The target is a barstar family protein from an unclassified Kitasatospora, and the sequence may be one domain of it.

Target sequence: MPDEPDVWSGTAPWIHRVDDGSATRPHWPLPPPGTCYVAHLDGARMRDSQGVFEEFARALRFPVHFGWNWAAFHECVRDLSWMPSRHYLVVVADAGQLLADEPDELKLFLGLMDGTGRSWSRRPDRPAVAFNLLLIR

Starting minibinder, 78 residues: MKIKNLEGYSEKDKKVIKKFKKLLDEAEKEGASEEDLRELAFELLMYFLFGSENPRPIEFNFEKDEKTGKYKLTLKKV

Computed backbone of the complex, before any changes:
């Protein structure tokens, strides 16, 4: 029973993978003090890039002028000024389906998520914010 | 303990919340630590994240009101 994921981590790794049986057990660390924003995304709706954009835009309230491309996506997840929080957790259920129709884009997505966690952890002149992604297969 | 902002929850879910509130109130009355109370409140968050058919994002906060000494749980569906 290796390390359980710290889904509230302020340090790498910011992307966590678990099997569905383990996601319902309280072996997760407790959320730290301060507001936590927890979004549940459906991997079955995220089989391609458009589905990823739609699920994130819905769950993280991307602005109406969101550009529906990876550059705009990356900008929005690093901004989130419309829903300020000390901790963000994005949970993708059924993650085996995530970008299953565009497997090359999965690498891009994961790189963007890792960079997002890093960006939030290294804010100049502001308290660090935790941004984590949990993939439940 | 105060739990507010229940407008986004179904009647079935409100019954679950009511049961957990009783548990939290009893534990608080019996002197449970802040960490223990936060753990119990976290179980309610996990239930709605994974046990609900149509999960919505949740704003979660568990804090002590320093003025009253009572705990406040935010479990707002967004």
């Amino acid at each position: 029973m290796p390390d359980e994921p710290d889904v509230w981590s302020g340090t790498a790794p910011w992307i966590h993978r678990v099997d569905d049986g383990s996601a319902t057990r309280p072996h997760w660390p407790l959320p730290p003090p301060g507001t936590c924003y927890v979004a549940h995304l459906d991997g079955a709706r995220m089989r391609d890039s458009q589905g990823v954009f739609e699920e994130f835009a819905r769950a993280l309230r991307f602005p109406v002028h969101f550009g529906w491309n990876w550059a705009a996506f990356h900008e929005c997840v690093r901004d989130l000024s419309w829903m300020p929080s000390r901790h963000y957790l994005v949970v993708v259920a059924d993650a085996g389906q995530l970008l299953a129709d565009e497997p090359d884009e999965l690498k891009l997505f994961l790189g963007l998520m890792d960079g997002t966690g890093r960006s939030w952890s290294r804010r100049p002149d502001r308290p660090a914010v935790a941004f984590n992604l949990l993939l439940i297969r | 303990m105060k739990i507010k902002n229940l407008e986004g929850y179904s009647e079935k879910d409100k019954k679950v919340i009511k049961k957990f509130k009783k548990l939290l109130d009893e534990a608080e009355k019996e002197g449970a630590s802040e960490e223990d109370l936060r753990e119990l409140a976290f179980e309610l968050l996990m239930y709605f994240l994974f046990g609900s058919e149509n999960p919505r994002p949740i704003e979660f906060n568990f804090e002590k009101d320093e003025k009253t000494g009572k705990y406040k749980l935010t479990l707002k569906k967004v």

Every structure and every effect on binding described here is a computer prediction, not a measurement.

## Variant 1: position 60

This variant has tyrosine in place of Phe60, a binder strand residue that rests on the target's Pro31 and makes a backbone hydrogen bond with its Cys36. The prediction is an improvement on the starting design, so this becomes the incumbent, the design to beat. Tyr60 keeps both interactions and also packs against Cys36, while the binder's Leu49 gains the target's Trp28 and Phe42 loses its Trp8. The hydroxyl-tipped ring may fill this spot better.

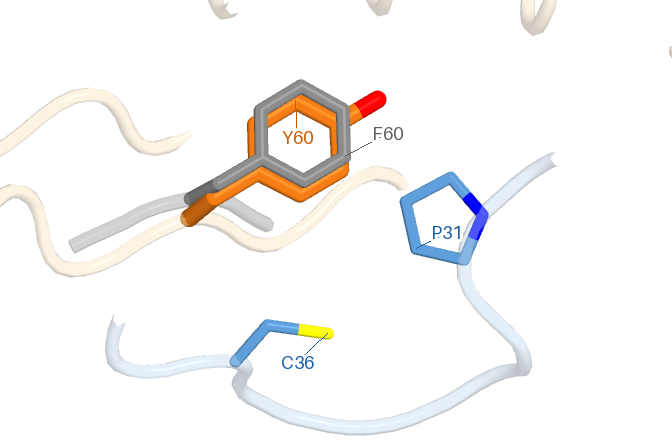
Tyrosine (orange) in place of Phe60 (gray), with the target's Pro31 and Cys36 in blue. Throughout, dashed lines are the polar contacts of just the one model drawn; a bond that most other predictions lack is treated as absent in the text.

## Variant 2: position 51

Glutamate goes in place of Gly51, which lies in the binder's second helix and has no consistent target contact. With this substitution, the binder is expected to grip about as tightly as the incumbent, which stays. Glu51 forms a salt bridge with the target's Arg25, but an exposed charge pair may barely repay the cost of shedding water.

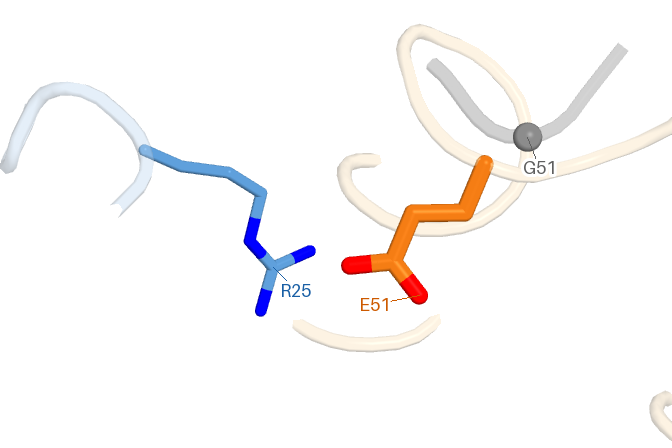
Glutamate in place of Gly51, with the target's Arg25.

## Variant 3: position 61

Here tyrosine stands in place of Asn61, a binder strand residue lying against the target's Thr35. Set against the incumbent, this variant is a far weaker predicted binder and is dropped. No reliable bound arrangement emerges, so it is only an inference that the site suits a small polar group better than a bulky ring.

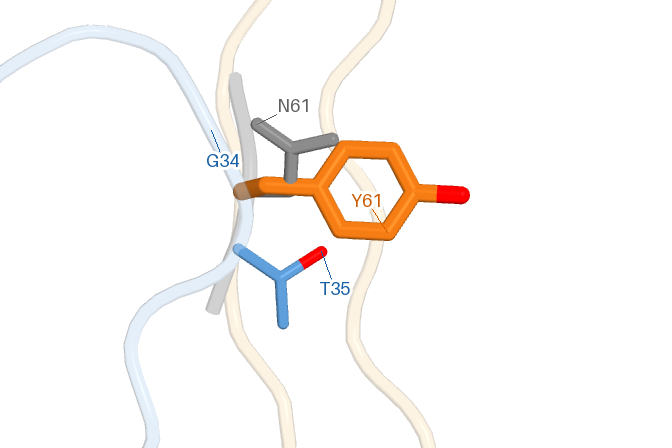
Tyrosine in place of Asn61, overlaid on the earlier pose beside the target's Gly34 and Thr35.

## Variant 4: position 49

The substitution is asparagine in place of Leu49, which reaches from the binder's second helix to the target's Trp28 and Val38. The computed result is a large regression from the incumbent. The variant cannot be placed on the target with confidence. A polar amide is probably a poor partner for these greasy side chains.

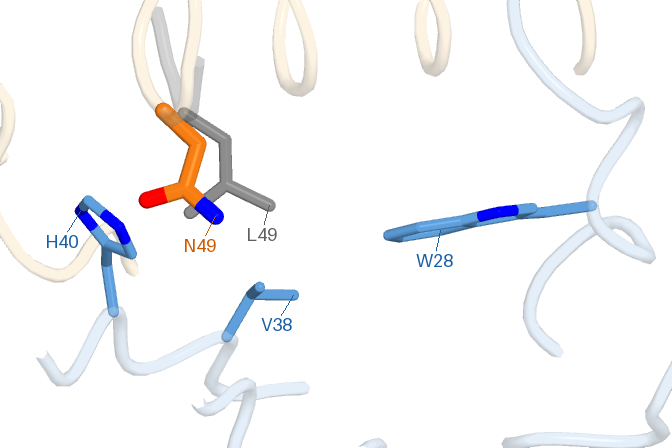
Asparagine in place of Leu49, with the target's Trp28, Val38 and His40.

## Variant 5: position 42

Leucine goes in place of Phe42, a binder helix residue touching Trp28, Leu30 and Pro31 in a target loop. Once this is done, the binder is predicted to hold on more tightly than the incumbent, and Leu42 is carried forward. It keeps the same partners, and the binder's Phe50 now reaches the target's Val91. A compact, branched side chain may let the helix seat better.

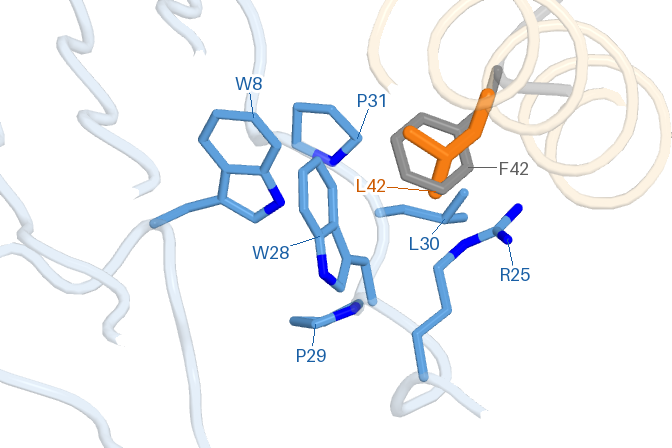
Leucine in place of Phe42, with target residues including Trp28, Leu30 and Pro31.

## Variant 6: position 61

This time methionine is in place of Asn61, the binder's contact with the target's Thr35. The variant is modelled as a much weaker binder than the incumbent and is discarded. Met61 touches the target's Gly34 as well as Thr35, so lost packing is not the explanation. As with tyrosine, a larger, less polar side chain seems ill suited here.

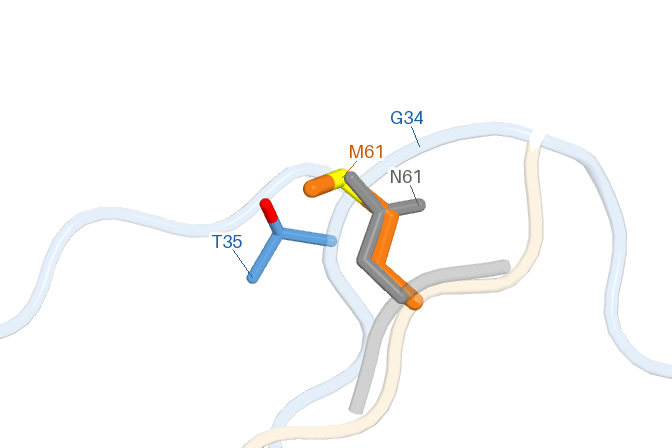
Methionine in place of Asn61, with the target's Gly34 and Thr35.

## Variant 7: position 39

Aspartate goes in place of Glu39, which leans from the binder's second helix onto the target's Leu30. The prediction is a steep decline from the incumbent, so glutamate stays. Asp39 only grazes Leu30. With the charge unchanged, the likely loss is the extra methylene that lets glutamate lie against the leucine.

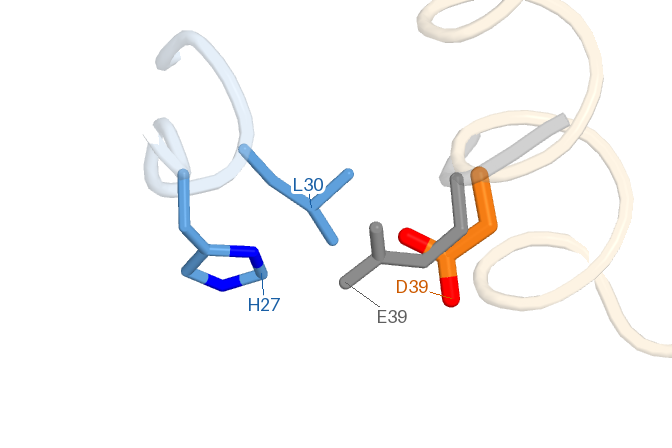
Aspartate in place of Glu39, with the target's His27 and Leu30.

## Variant 8: position 50

Asparagine goes in place of Phe50, a binder helix residue nestled among the target's Trp28, His40, Val91 and Ile136. With it, the expected grip is far looser than the incumbent's, and the variant is set aside. No trustworthy pose is found. A small amide presumably cannot fill a largely hydrophobic site that accommodates a whole ring.

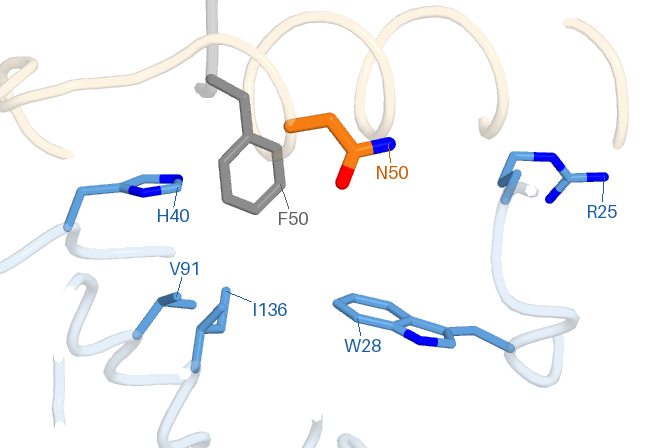
Asparagine in place of Phe50, with the target's Arg25, Trp28, His40, Val91 and Ile136.

## Variant 9: position 60

This variant carries leucine in place of Tyr60, which packs against the target's Pro31 and Cys36. Beside the incumbent, it is a far weaker predicted binder and is not kept. The backbone bond to Cys36 survives, but the side-chain packing goes, probably because leucine lacks the reach. The binder's Leu49 and Phe50 also lose contacts, and new ones from its Arg38 and Leu45 do not appear to compensate.

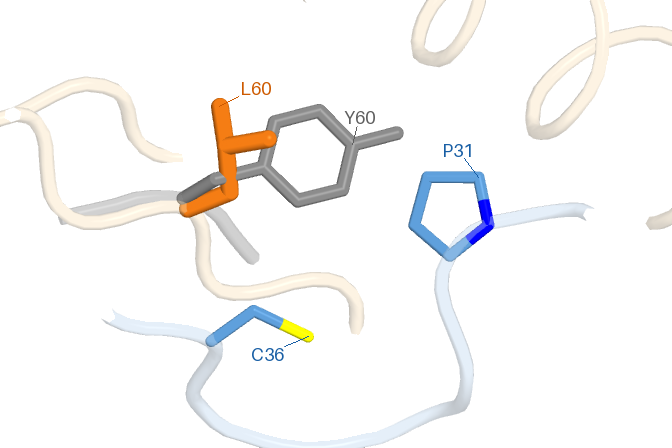
Leucine in place of Tyr60, with the target's Pro31 and Cys36.

## Variant 10: position 60

Phenylalanine in place of Tyr60 restores the original ring beside the target's Pro31 and Cys36, now with Leu42 present in the binder. The computed outcome is a large step back, and tyrosine stays. Phe60 keeps the same partners, but amid other shifts the binder's Phe50 loses the target's His40 and Val91. The hydroxyl evidently matters, although the local contacts do not show why.

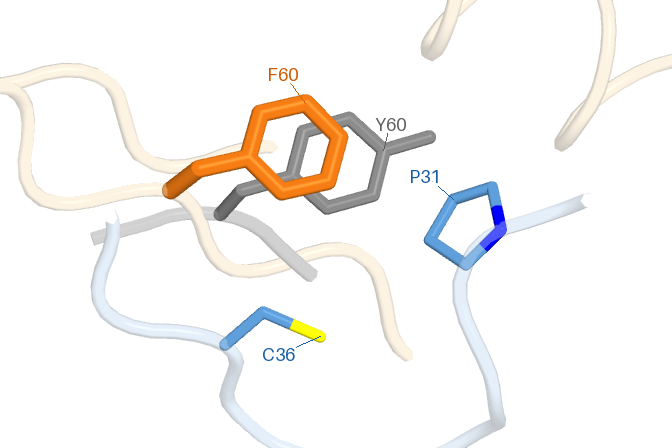
Phenylalanine in place of Tyr60, with the target's Pro31 and Cys36.

## Variant 11: position 39

Tyrosine goes in place of Glu39, the binder helix residue resting on the target's Leu30. Once it is in, the binder is predicted to grip much more loosely than the incumbent, which stands. Tyr39 still touches Leu30, but the binder's Leu42 loses that residue and Leu49 loses the target's Trp28. With aspartate seemingly too short and tyrosine perhaps too bulky, glutamate's slender reach looks well matched.

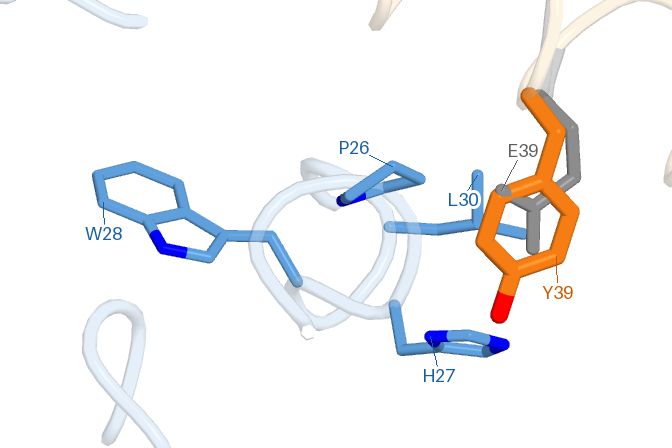
Tyrosine in place of Glu39, with the target's Pro26, His27, Trp28 and Leu30.

## Variant 12: position 50

Here leucine is in place of Phe50, whose ring meets the target's Trp28, His40, Val91 and Ile136. This variant is expected to bind far more weakly than the incumbent and is dropped. Leu50 loses all those partners and touches only the target's Arg25. Taken with asparagine, this suggests that the site needs a large ring as well as hydrophobicity.

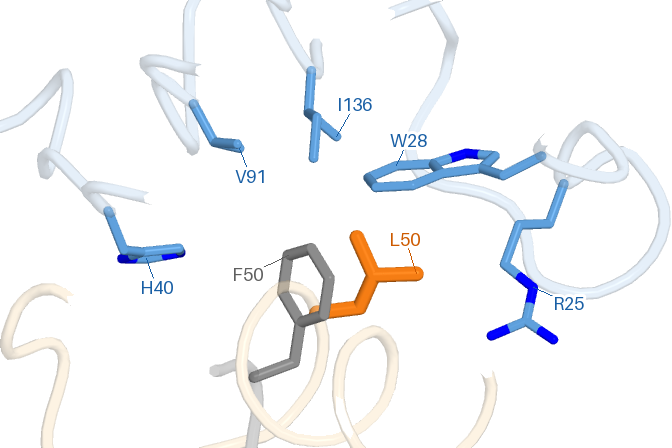
Leucine in place of Phe50, with the target's Arg25, Trp28, His40, Val91 and Ile136.

## Variant 13: position 42

The substitution is arginine in place of Leu42, which sits against the target's Trp28, Leu30 and Pro31. The prediction is a major regression, leaving the incumbent unchanged. Arg42 hydrogen bonds to the backbone of Trp28 and still touches Leu30, but no longer packs on Trp28 or Pro31. That looks like a poor trade on such a nonpolar surface.

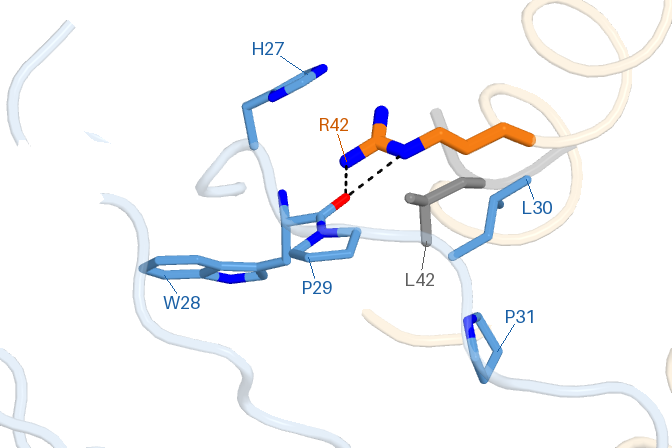
Arginine in place of Leu42, with the target's loop from His27 to Pro31.

## Variant 14: position 42

Methionine in place of Leu42 offers another hydrophobic side chain to the same target residues, Trp28, Leu30 and Pro31. With it, the modelled grip is far looser than the incumbent's, so leucine remains. Met42 touches the same partners, leaving the drop unexplained by contacts. Leucine's compact shape may matter, since phenylalanine, arginine and methionine are all longer.

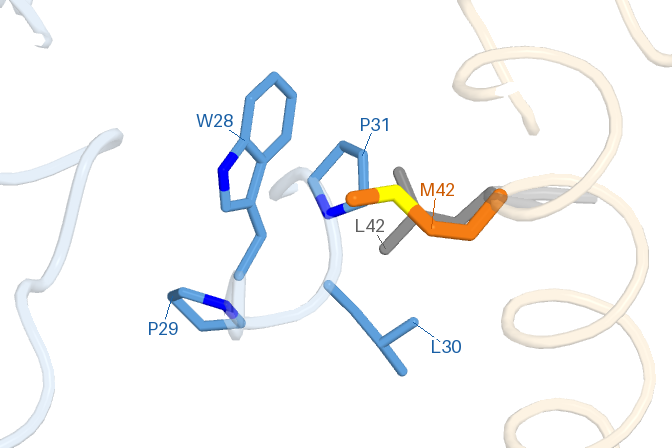
Methionine in place of Leu42, with the target's Trp28, Pro29, Leu30 and Pro31.

## Variant 15: position 60

Asparagine goes in place of Tyr60, the binder's ring against the target's Pro31 and Cys36. Compared with the incumbent, this is a much weaker predicted binder and is discarded. Its position on the target is uncertain. Since leucine, phenylalanine and asparagine all fall short, the site seems to want the ring and hydroxyl together.

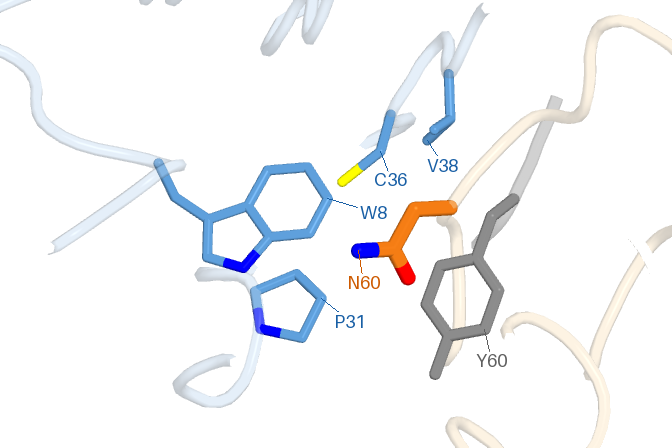
Asparagine in place of Tyr60, overlaid on the earlier pose with the target's Trp8, Pro31, Cys36 and Val38.

## Variant 16: position 55

This variant has threonine in place of Pro55, a binder loop residue touching the target's His40. The computed result is a large decline, and proline stays. The binder shifts on the target, with Thr55 just brushing the target's Tyr37, Arg61 and Met83. Despite some new contacts nearby, the binder's Phe50 leaves the target's Val91 and Ile136. Proline's rigidity probably shapes the loop between helix and strand.

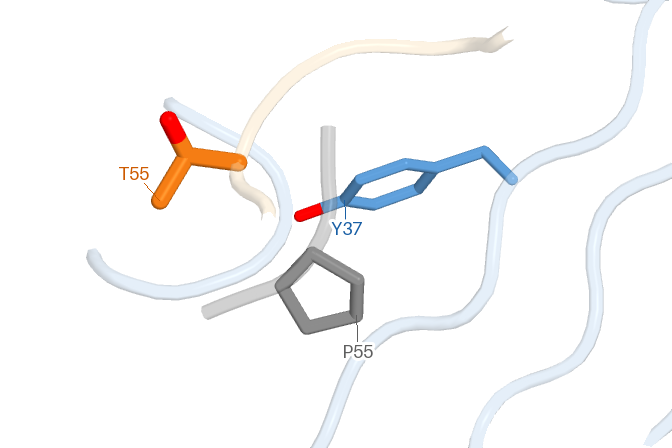
Threonine in place of Pro55 near the target's Tyr37, with the earlier binder overlaid on the new pose.

## Variant 17: position 59

Isoleucine goes in place of Glu59, a binder strand residue that in the incumbent lies against the target's Tyr37. After this substitution, the binder is predicted to grip more tightly, and the variant becomes the incumbent. Ile59 has the same partner. The gain may come from a nonpolar surface against the ring, and from the preference of beta-branched residues for strands.

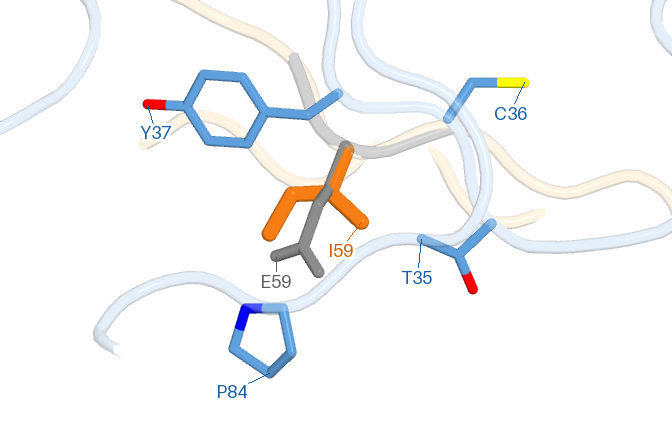
Isoleucine in place of Glu59, with the target's Thr35, Cys36, Tyr37 and Pro84.

## Variant 18: position 54

Aspartate goes in place of Asn54, a binder loop residue with no lasting target contact. Set against the incumbent, this is a stronger predicted binder and takes over. Asp54 makes no steady contact either, so the effect is probably indirect, perhaps through loop shape or charge. The binder's Pro55 trades the target's His40 for a backbone hydrogen bond to its Arg58, and Leu45 gains the target's Trp8. The binder's Met46 and Pro57 lose the target's Arg25 and Ala39, respectively.

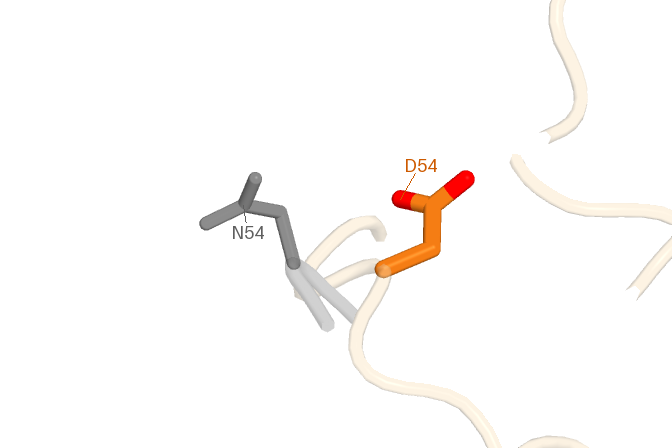
Aspartate in place of Asn54, with no target residue near enough to draw.

## Variant 19: position 46

Here leucine is in place of Met46, which extends from the binder's second helix to the target's Trp28. The prediction is essentially no change, so the incumbent keeps methionine. Leu46 holds on to Trp28, and both it and the binder's Leu42 pick up the target's Arg25. Either hydrophobic side chain seems to cover the tryptophan adequately.

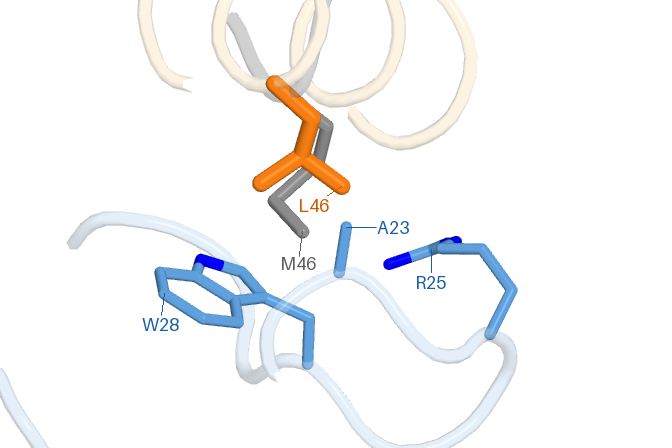
Leucine in place of Met46, with the target's Ala23, Arg25 and Trp28.

## What the predictions favor

The best design is the one from variant 18, carrying Leu42, Asp54, Ile59 and Tyr60. It is predicted to bind far better than the starting design, with a confidently modelled interface.

Final sequence: MKIKNLEGYSEKDKKVIKKFKKLLDEAEKEGASEEDLRELALELLMYFLFGSEDPRPIIYNFEKDEKTGKYKLTLKKV

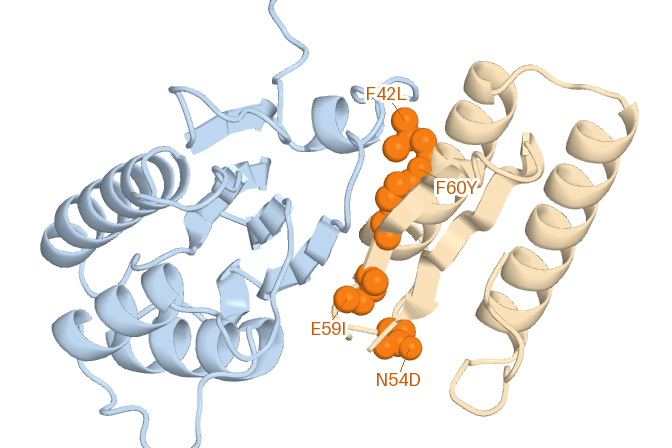
The final complex, with the target pale blue, the binder pale orange and the substituted side chains as orange spheres.

The predictions favor a hydrophobic helix face around the target's Trp28. On the binder, that means compact leucine at 42, methionine or leucine at 46, leucine at 49 and phenylalanine at 50, whose ring reaches the target's Val91 and Ile136. Glu39 adds a slim side chain long enough to meet the target's Leu30.

They also favor a binder strand paired with the target's, through backbone bonds from Ile58 to the target's Val38 and from Tyr60 to its Cys36. Along that strand, isoleucine suits 59, tyrosine suits 60, and small, polar asparagine suits 61, where it hydrogen bonds to the target's Thr35. The connecting loop does best with Asp54 and Pro55.

They argue against polar side chains at 42, 49 or 50, a smaller residue at 50, bulk at 39 or 61, and giving up Pro55 or Tyr60. Even conservative substitutions can be costly, and added contacts with the target's Arg25, including a salt bridge, bring no predicted gain.